Biochemist: The target is a YjbQ family protein, with the sequence MRQQSHILLVRSSGQGLYECTDEVRRWVRATGIREGLLTLFVQHTSASLLIQENADPDVRSDLEDFFARLVPESGIAFRHRSEGPDDMPAHIRGALTQTQLSLPVTSGAPALGTWQGIFLFEHRRAPNERRIVLHLIGA

The starting design is a 63-residue minibinder: SMTRKELLKLLAEDERHLAPQQELKAKYEAMGSGGEDKIRHAKERIRAYKSYIAETKRDLAAV

The predicted pose of the binder on its target:
């Protein structure tokens, strides 16, 4: 049984979904671990992770639009206001989504279906660099 | 390191994922207007799978 960890850096240019499937797959391959459990953990409170369809970009746009309507940046009085109008909404969107993903690894690759991608969901408007911990344990 | 059997399994899976991507790209190309963004995304996925396949074939040649 082997273990490896890595910090994947994902650059975002504002709110939205940023696919990192290829980067994760390449790292898993480089570990030489063929069968195991991969954990992804985003080290931020204003970004999150999703497994979602990566075939039709309209799916991403619709998700982004939905969350913008669900947690608006105006019209709600928040006590936490010192970090700008998009900060508390970003925390809420993060709380409604996932900080962590667990993916089986089989034959040296994450066990993703044909249309599944791994996404960072950036909730802040400013450009950012986000840290995702990758941890793989297996044989 | 992966065995020959494991590499062949990985190759088969990636080839299985590639064919639908090529079919989807062709579908978007037949749409005419409104499909360019979708074609670009399909091309990116095709490129990724072809790269994975090429890497696995290189590894097979080494075992």
């Amino acid at each position: 049984m082997r273990q490896q960890s890595h910090i994947l850096l994902v650059r975002s240019s504002g709110q939205g979904l940023y696919e990192c499937t290829d980067e994760v797959r390449r790292w898993v391959r480089a570990t030489g671990i063929r069968e195991g459990l991969l954990t992804l953990f985003v080290q931020h409170t204003s970004a999150s992770l999703l497994i979602q369809e990566n075939a039709d970009p309209d799916v991403r746009s619709d998700l982004e639009d939905f969350f913008a309507r669900l947690v608006p940046e105006s019209g709600i009085a928040f006590r936490h206001r010192s970090e700008g109008p998009d900060d508390m909404p970003a925390h809420i969107r993060g709380a409604l989504t996932q900080t962590q993903l667990s993916l089986p690894v089989t034959s040296g690759a994450p066990a993703l279906g044909t249309w599944q991608g791994i996404f960072l969901f950036e909730h802040r408007r400013a450009p950012n660099e986000r840290r995702i911990v990758l941890h793989l344990i297996g044989a | 390191s992966m065995t020959r059997k494991e590499l062949l399994k990985l190759l088969a899976e990636d080839e299985r994922h590639l064919a639908p991507q090529q079919e989807l790209k062709a579908k978007y190309e037949a749409m005419g207007s409104g499909g360019e963004d979708k074609i670009r995304h399909a091309k990116e996925r095709i490129r990724a799978y072809k790269s994975y396949i090429a890497e696995t074939k290189r590894d097979l040649a080494a075992v």

How does it sit?

Structural biologist: All the structures and outcomes here are computed, and none is an experimental measurement. The binder lays two helices against the target. The first runs past the target's Arg34 and Arg25 to a loop carrying Thr114 and Trp115. The second reaches from the target's Asn54 to Asp58 stretch across to the helix bearing Asp22, Arg25, Arg26 and Arg29.

Biochemist: I'll call the best design so far the reference. The binder's Asp14 forms a salt bridge with the target's Arg25. What is the net effect of swapping aspartate 14 to asparagine?

Structural biologist: A net loss in predicted binding. Asn14 still hydrogen bonds to Arg25, and the binder's Tyr52 picks up contact with the target's Arg26. Asparagine has nearly the same shape as aspartate, so the missing charge is the likely cost.

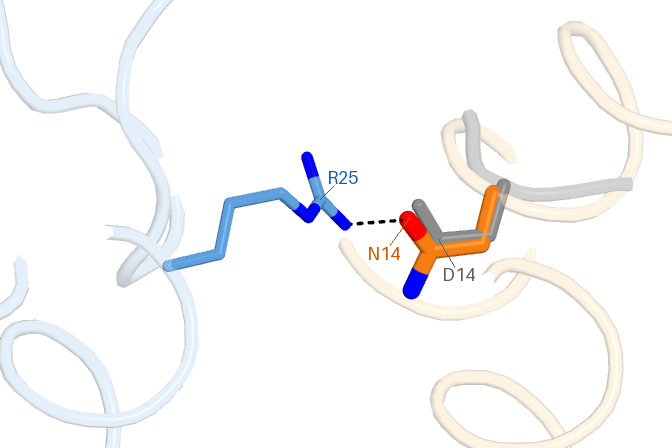
Aspartate 14 to asparagine beside the target's Arg25, with the old side chain gray, the new one orange and target residues blue. Throughout, dashed lines are the polar contacts of just the one model drawn; some don't hold up in repeat predictions, and the text doesn't count them.

Biochemist: The binder's Lys38, in the second helix, pairs with the target's Asp56 and Asp58 and rests against Pro57. How does lysine 38 to glutamine alter recognition?

Structural biologist: Predicted recognition worsens. Gln38 reaches the same residues, but neutral hydrogen bonds replace the salt bridges. Two aspartates so close together probably favor a positive partner.

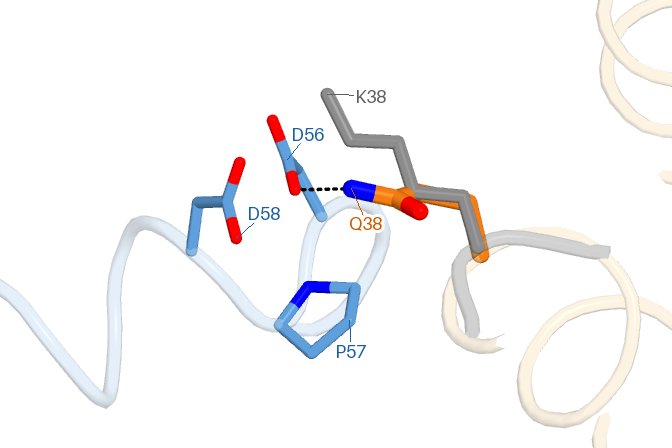
Lysine 38 to glutamine, with the target's Asp56, Pro57 and Asp58.

Biochemist: Next come tyrosine 28 to glutamate, serine 51 to threonine and tyrosine 52 to glutamine, together. Tyr28 grazes the target's Ala55 and Asp56, Ser51 hydrogen bonds to Arg26, and Tyr52 hydrogen bonds to Asp22 while lying against it and Arg25. Is this variant a stronger binder?

Structural biologist: No, it is predicted to be far weaker, and the model cannot place it reliably. Losing the ring at 52 or bringing an acid near Asp56 could hurt, but the swaps can't be separated.

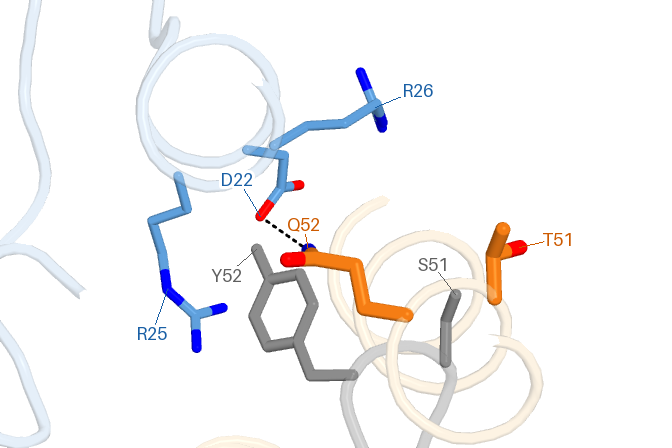
Tyrosine 52 to glutamine and serine 51 to threonine, with the target's Asp22, Arg25 and Arg26.

Biochemist: Consider glutamate 6 to lysine. Glu6, in the first helix, lies against the target's Arg34 and forms a salt bridge with it. Does the swap raise, lower or preserve binding?

Structural biologist: It lowers predicted binding and leaves the pose uncertain. Presumably a positive side chain facing that arginine turns attraction into repulsion.

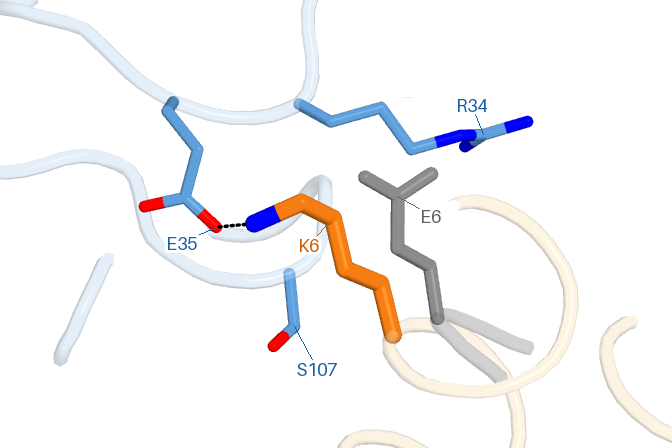
Glutamate 6 to lysine, with the target's Arg34, Glu35 and Ser107.

Biochemist: The binder's Arg45 sits against the target's Asn54 and Ala55, hydrogen bonding to their backbone. What does arginine 45 to aspartate do overall?

Structural biologist: It brings a large predicted loss, with no dependable pose. Aspartate is much shorter and cannot donate hydrogen bonds to backbone carbonyls. Its charge probably also suits this acidic neighborhood poorly.

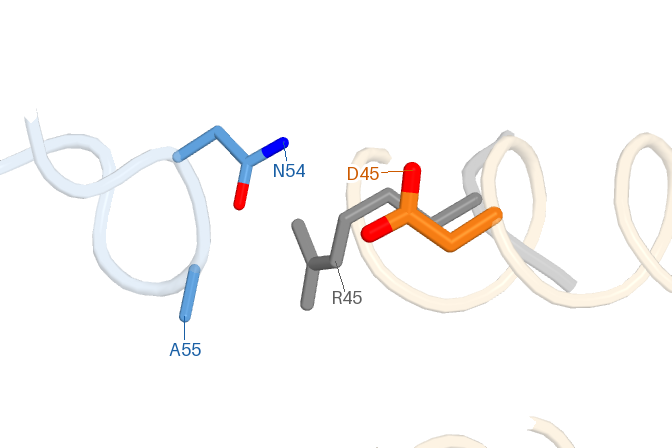
Arginine 45 to aspartate, laid onto the earlier design's pose, with the target's Asn54 and Ala55.

Biochemist: One helical turn away, the binder's His41 touches the target's Pro57 and hydrogen bonds to Arg60. How does histidine 41 to glutamate affect recognition?

Structural biologist: Recognition is predicted to worsen sharply, and again no trustworthy arrangement emerges. Arg60 might seem to invite an acid, but Pro57 is flanked by Asp56 and Asp58, which may repel it.

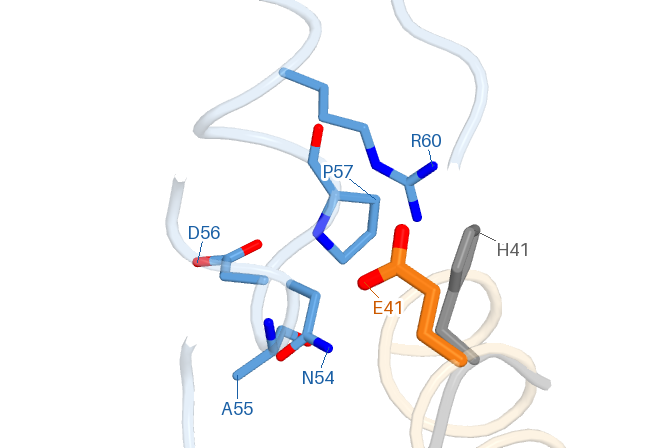
Histidine 41 to glutamate, laid onto the earlier design's pose, with the target's Asp56, Pro57 and Arg60.

Biochemist: Back to the binder's Tyr52, which contacts the target's Asp22 and Arg25. Does tyrosine 52 to histidine make a stronger binder?

Structural biologist: No, a weaker one in the prediction. His52 hydrogen bonds to Asp22 and Arg25 and lies against Arg25 and Arg26. The binder's Ala48, Tyr49 and Glu55 gain contacts too, while its Met2 leaves the target's Arg34. Those contacts don't readily explain the loss, though the larger tyrosine ring may simply fit better.

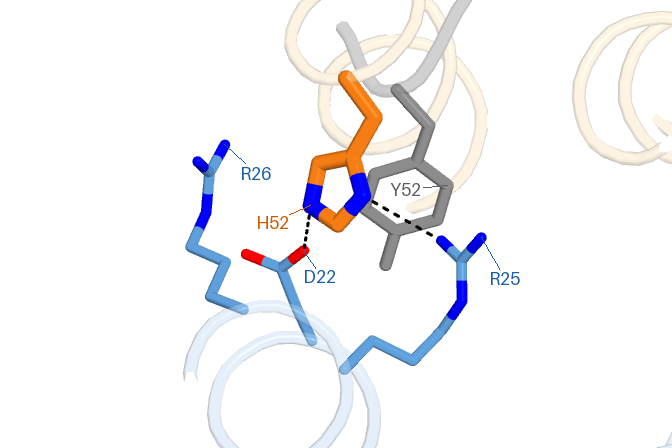
Tyrosine 52 to histidine, with the target's Asp22, Arg25 and Arg26.

Biochemist: Take methionine 2 to tyrosine. Met2, in the binder's opening loop, leans on the target's Arg34. Does binding rise, fall or hold?

Structural biologist: Predicted binding holds about level, so the reference stays. Tyr2 spreads over the target's Arg29, Gly32, Arg34 and Gly108, and the binder's Ser1 adds a backbone hydrogen bond to Arg34. Extra contact from a potentially mobile chain end may be worth little.

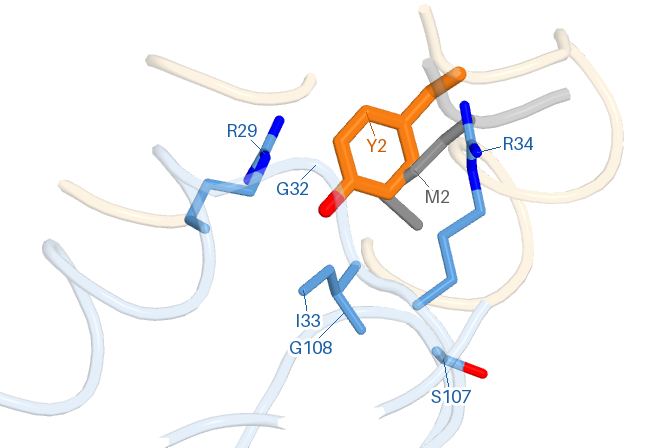
Methionine 2 to tyrosine, with the target's Arg29, Gly32, Arg34 and Gly108.

Biochemist: The binder's Gln21, in the first helix, hydrogen bonds to the backbone of the target's Thr114 and touches Trp115. What is the net effect of glutamine 21 to phenylalanine?

Structural biologist: A net gain in predicted binding, and this becomes the reference. Phe21 gives up the hydrogen bond but nestles against Ala55, Thr114 and Trp115. Covering that largely nonpolar patch with a ring probably repays the loss. Elsewhere, the binder's Arg45 leaves Asn54 and forms a salt bridge with the target's Asp22, against which Tyr52 no longer packs.

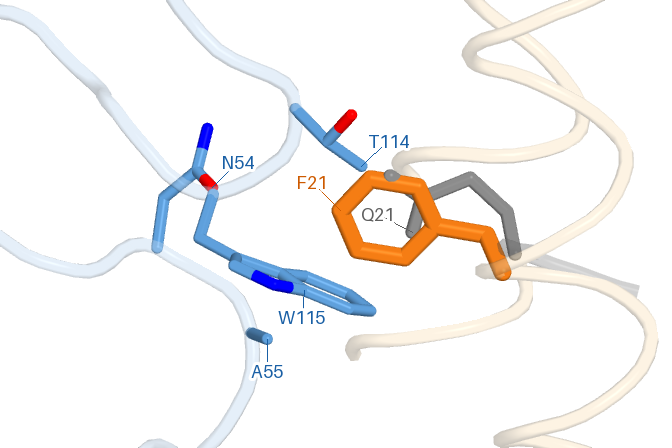
Glutamine 21 to phenylalanine, with the target's Ala55, Thr114 and Trp115.

Biochemist: Now glutamate 6 to aspartate, arginine 45 to lysine and tyrosine 52 to aspartate. Glu6 pairs with the target's Arg34 and Arg45 with Asp22, while Tyr52 bonds to Asp22 and rests on Arg25. How does recognition change?

Structural biologist: It worsens in the model. Asp6 keeps Arg34, Lys45 switches to the target's Glu19, and Asp52 pairs with Arg25. The binder's Met2 loses contact with Ser107, and His41 its bond to Arg60. Abandoning Asp22 from both 45 and 52 may be the cost, though no swap is isolated.

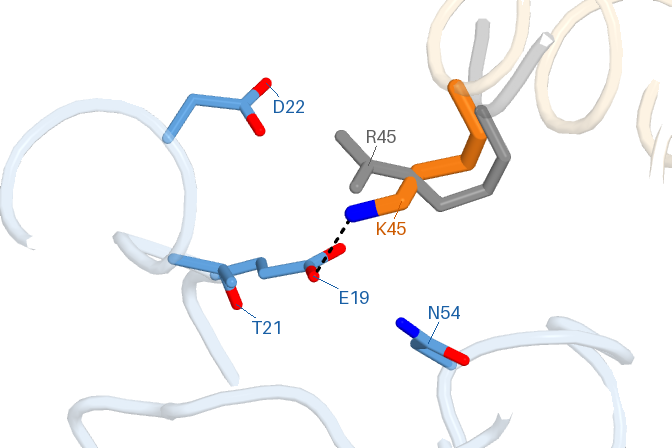
Arginine 45 to lysine, with the target's Glu19, Asp22 and Asn54.

Biochemist: Another variant combines glutamate 6 to aspartate, histidine 17 to lysine and histidine 41 to alanine. Glu6 holds the target's Arg34, His17 touches Gly113 and hydrogen bonds to Thr114, and His41 meets Pro57 and Arg60. Is it stronger than the reference?

Structural biologist: Yes, it is predicted to be stronger, and all three swaps carry forward. Asp6 keeps its salt bridge, despite lying near the target's Glu35. Lys17 rests on Thr114 and hydrogen bonds to the backbone of Leu112, and the binder's Met2 gains Gly108. Ala41 touches only Pro57, so the Arg60 bond appears dispensable. Which swap supplies the gain is unresolved.

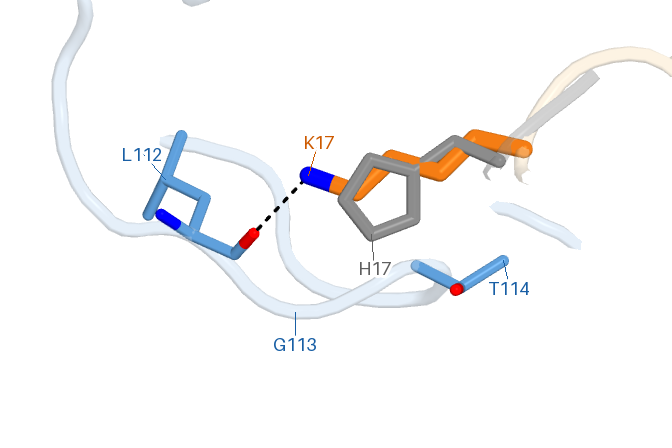
Histidine 17 to lysine, with the target's Leu112, Gly113 and Thr114.

Biochemist: Consider serine 1 to threonine, aspartate 14 to valine and aspartate 59 to glutamine. Ser1 makes a backbone hydrogen bond to the target's Arg34, and the aspartates pair with Arg25 and Arg29, respectively. Is binding raised, lowered or preserved?

Structural biologist: It is greatly lowered in the prediction, with no convincing pose. Removing two acids that face arginines is a plausible cause and fits the earlier result at 14, but individual blame is uncertain.

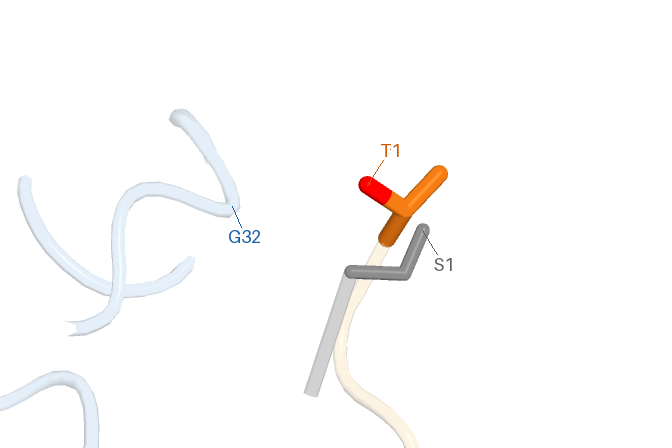
Serine 1 to threonine, with the target's Gly32.

Biochemist: What is the net result of leucine 24 to isoleucine, aspartate 37 to tryptophan and tyrosine 52 to aspartate? Leu24 touches the target's Ala55, Asp37 just brushes Pro57, and Tyr52 meets Asp22 and Arg25.

Structural biologist: A large loss in predicted binding, and the binder sits differently. Ile24 meets Trp115, Trp37 lies on Asp56 and Pro57, and Asp52 pairs with Arg25 and Arg29. New salt bridges evidently don't guarantee a better fit. Added bulk at 37 or the missing ring at 52 might drive the shift.

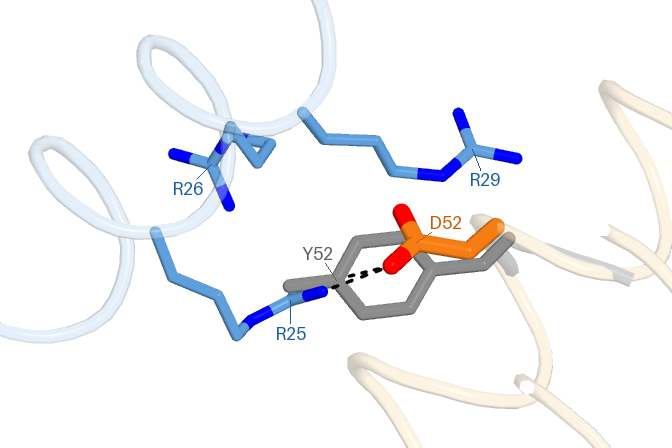
Tyrosine 52 to aspartate, with the old binder laid onto the new pose beside the target's Arg25, Arg26 and Arg29.

Biochemist: The binder's Pro20, within the first helix, lies against the target's Thr114 and Trp115. How does proline 20 to alanine alter recognition?

Structural biologist: Predicted recognition improves, making this the reference. Ala20 touches only Trp115, and the binder's Arg45 drops a salt bridge it has been making with the target's Glu19, so contacts don't explain the gain. Alanine restores a backbone hydrogen bond donor that proline lacks, which may steady the helix carrying Phe21.

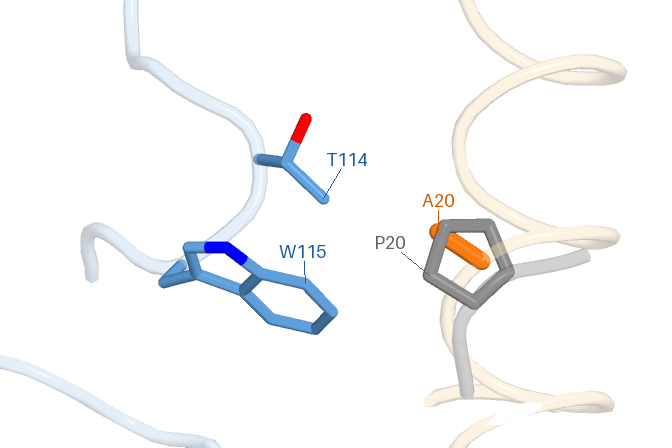
Proline 20 to alanine, with the target's Thr114 and Trp115.

Biochemist: The binder's Lys9, also in that helix, only skims the target's Ser107. Is the lysine 9 to glutamine variant stronger?

Structural biologist: No, it is predicted to be about equivalent, and the swap isn't kept. Gln9 settles against Ser107, but this position seems too peripheral to matter much.

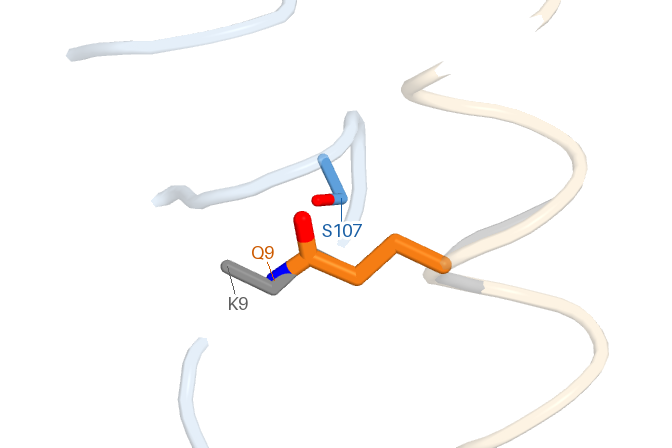
Lysine 9 to glutamine, with the target's Ser107.

Biochemist: Take glutamate 55 to arginine. Glu55, in the binder's second helix, lies along the target's Arg29. Does that raise, lower or preserve binding?

Structural biologist: It roughly preserves predicted binding, and the reference stands. Arg55 still lies along Arg29 despite their like charges, and the binder's Asp6 comes close to the target's Glu35. Glu55 has no salt bridge to lose in this reference, which may explain the tolerance.

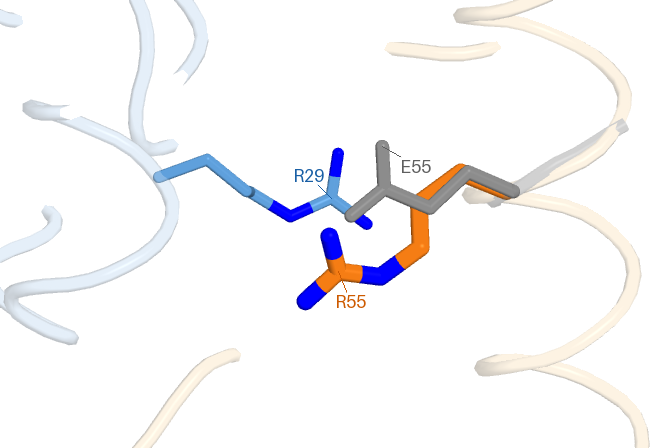
Glutamate 55 to arginine, with the target's Arg29.

Biochemist: What is the net effect of aspartate 6 to tyrosine, phenylalanine 21 to tyrosine and alanine 41 to glycine? Asp6 pairs with the target's Arg34 and touches Ser107, Phe21 covers Ala55, Thr114 and Trp115, and Ala41 meets Pro57.

Structural biologist: A large predicted loss. Tyr6 lies on Arg34 and Glu35 without a salt bridge. Tyr21 stays on Ala55 and Trp115, adding hydrogen bonds to Asn54 and the Thr114 backbone. Gly41 has no lasting contact, and the binder's Met2 loses Ser107 and Gly108. The missing charge and glycine's tendency to loosen helices are both suspects, but no single swap can be blamed.

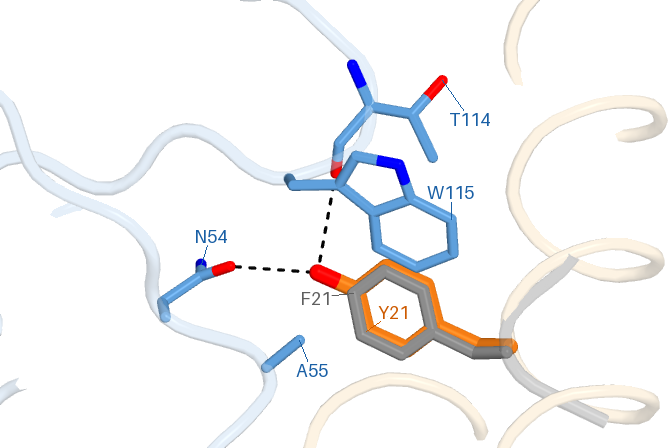
Phenylalanine 21 to tyrosine, with the target's Asn54, Ala55, Thr114 and Trp115.

Biochemist: Which design comes out best overall?

Structural biologist: The one carrying Asp6, Lys17, Ala20, Phe21 and Ala41. It is predicted to bind far better than the starting design, with a confidently modelled interface. Its sequence is SMTRKDLLKLLAEDERKLAAFQELKAKYEAMGSGGEDKIRAAKERIRAYKSYIAETKRDLAAV

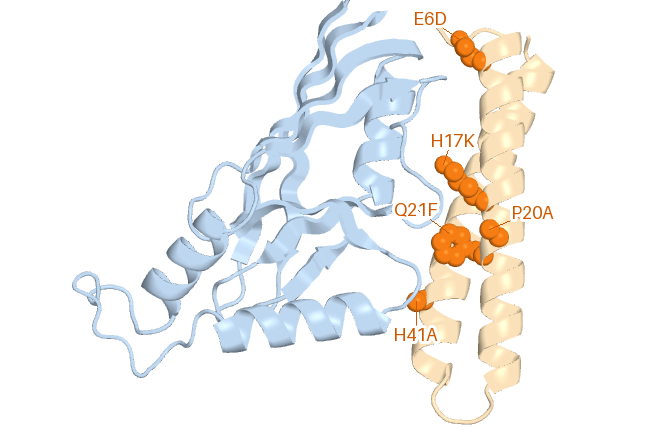
The final complex, with the target pale blue, the binder pale orange and side chains that differ from the start shown as orange spheres.

Biochemist: So what does this target want from a binder?

Structural biologist: The predictions favor nonpolar cover for the target's Ala55 and Trp115, from the binder's Phe21 and Leu24, with helix-friendly alanine at 20. Around that, they favor matched charges: acids at binder positions 6 and 14 for Arg34 and Arg25, lysine at 38 for Asp56 and Asp58, and arginine at 45 for Asp22. Tyrosine at 52 fares best, spanning Asp22 and Arg25. Lys17, Ala41 and Asp59 also belong to the best design, though their separate contributions are untested.

The predictions disfavor acids at 41 or 45, lysine at 6, and neutral replacements at 14 or 38. Positions 2, 9 and 55 tolerate the swaps tried, and added contact alone is no sign of better predicted binding.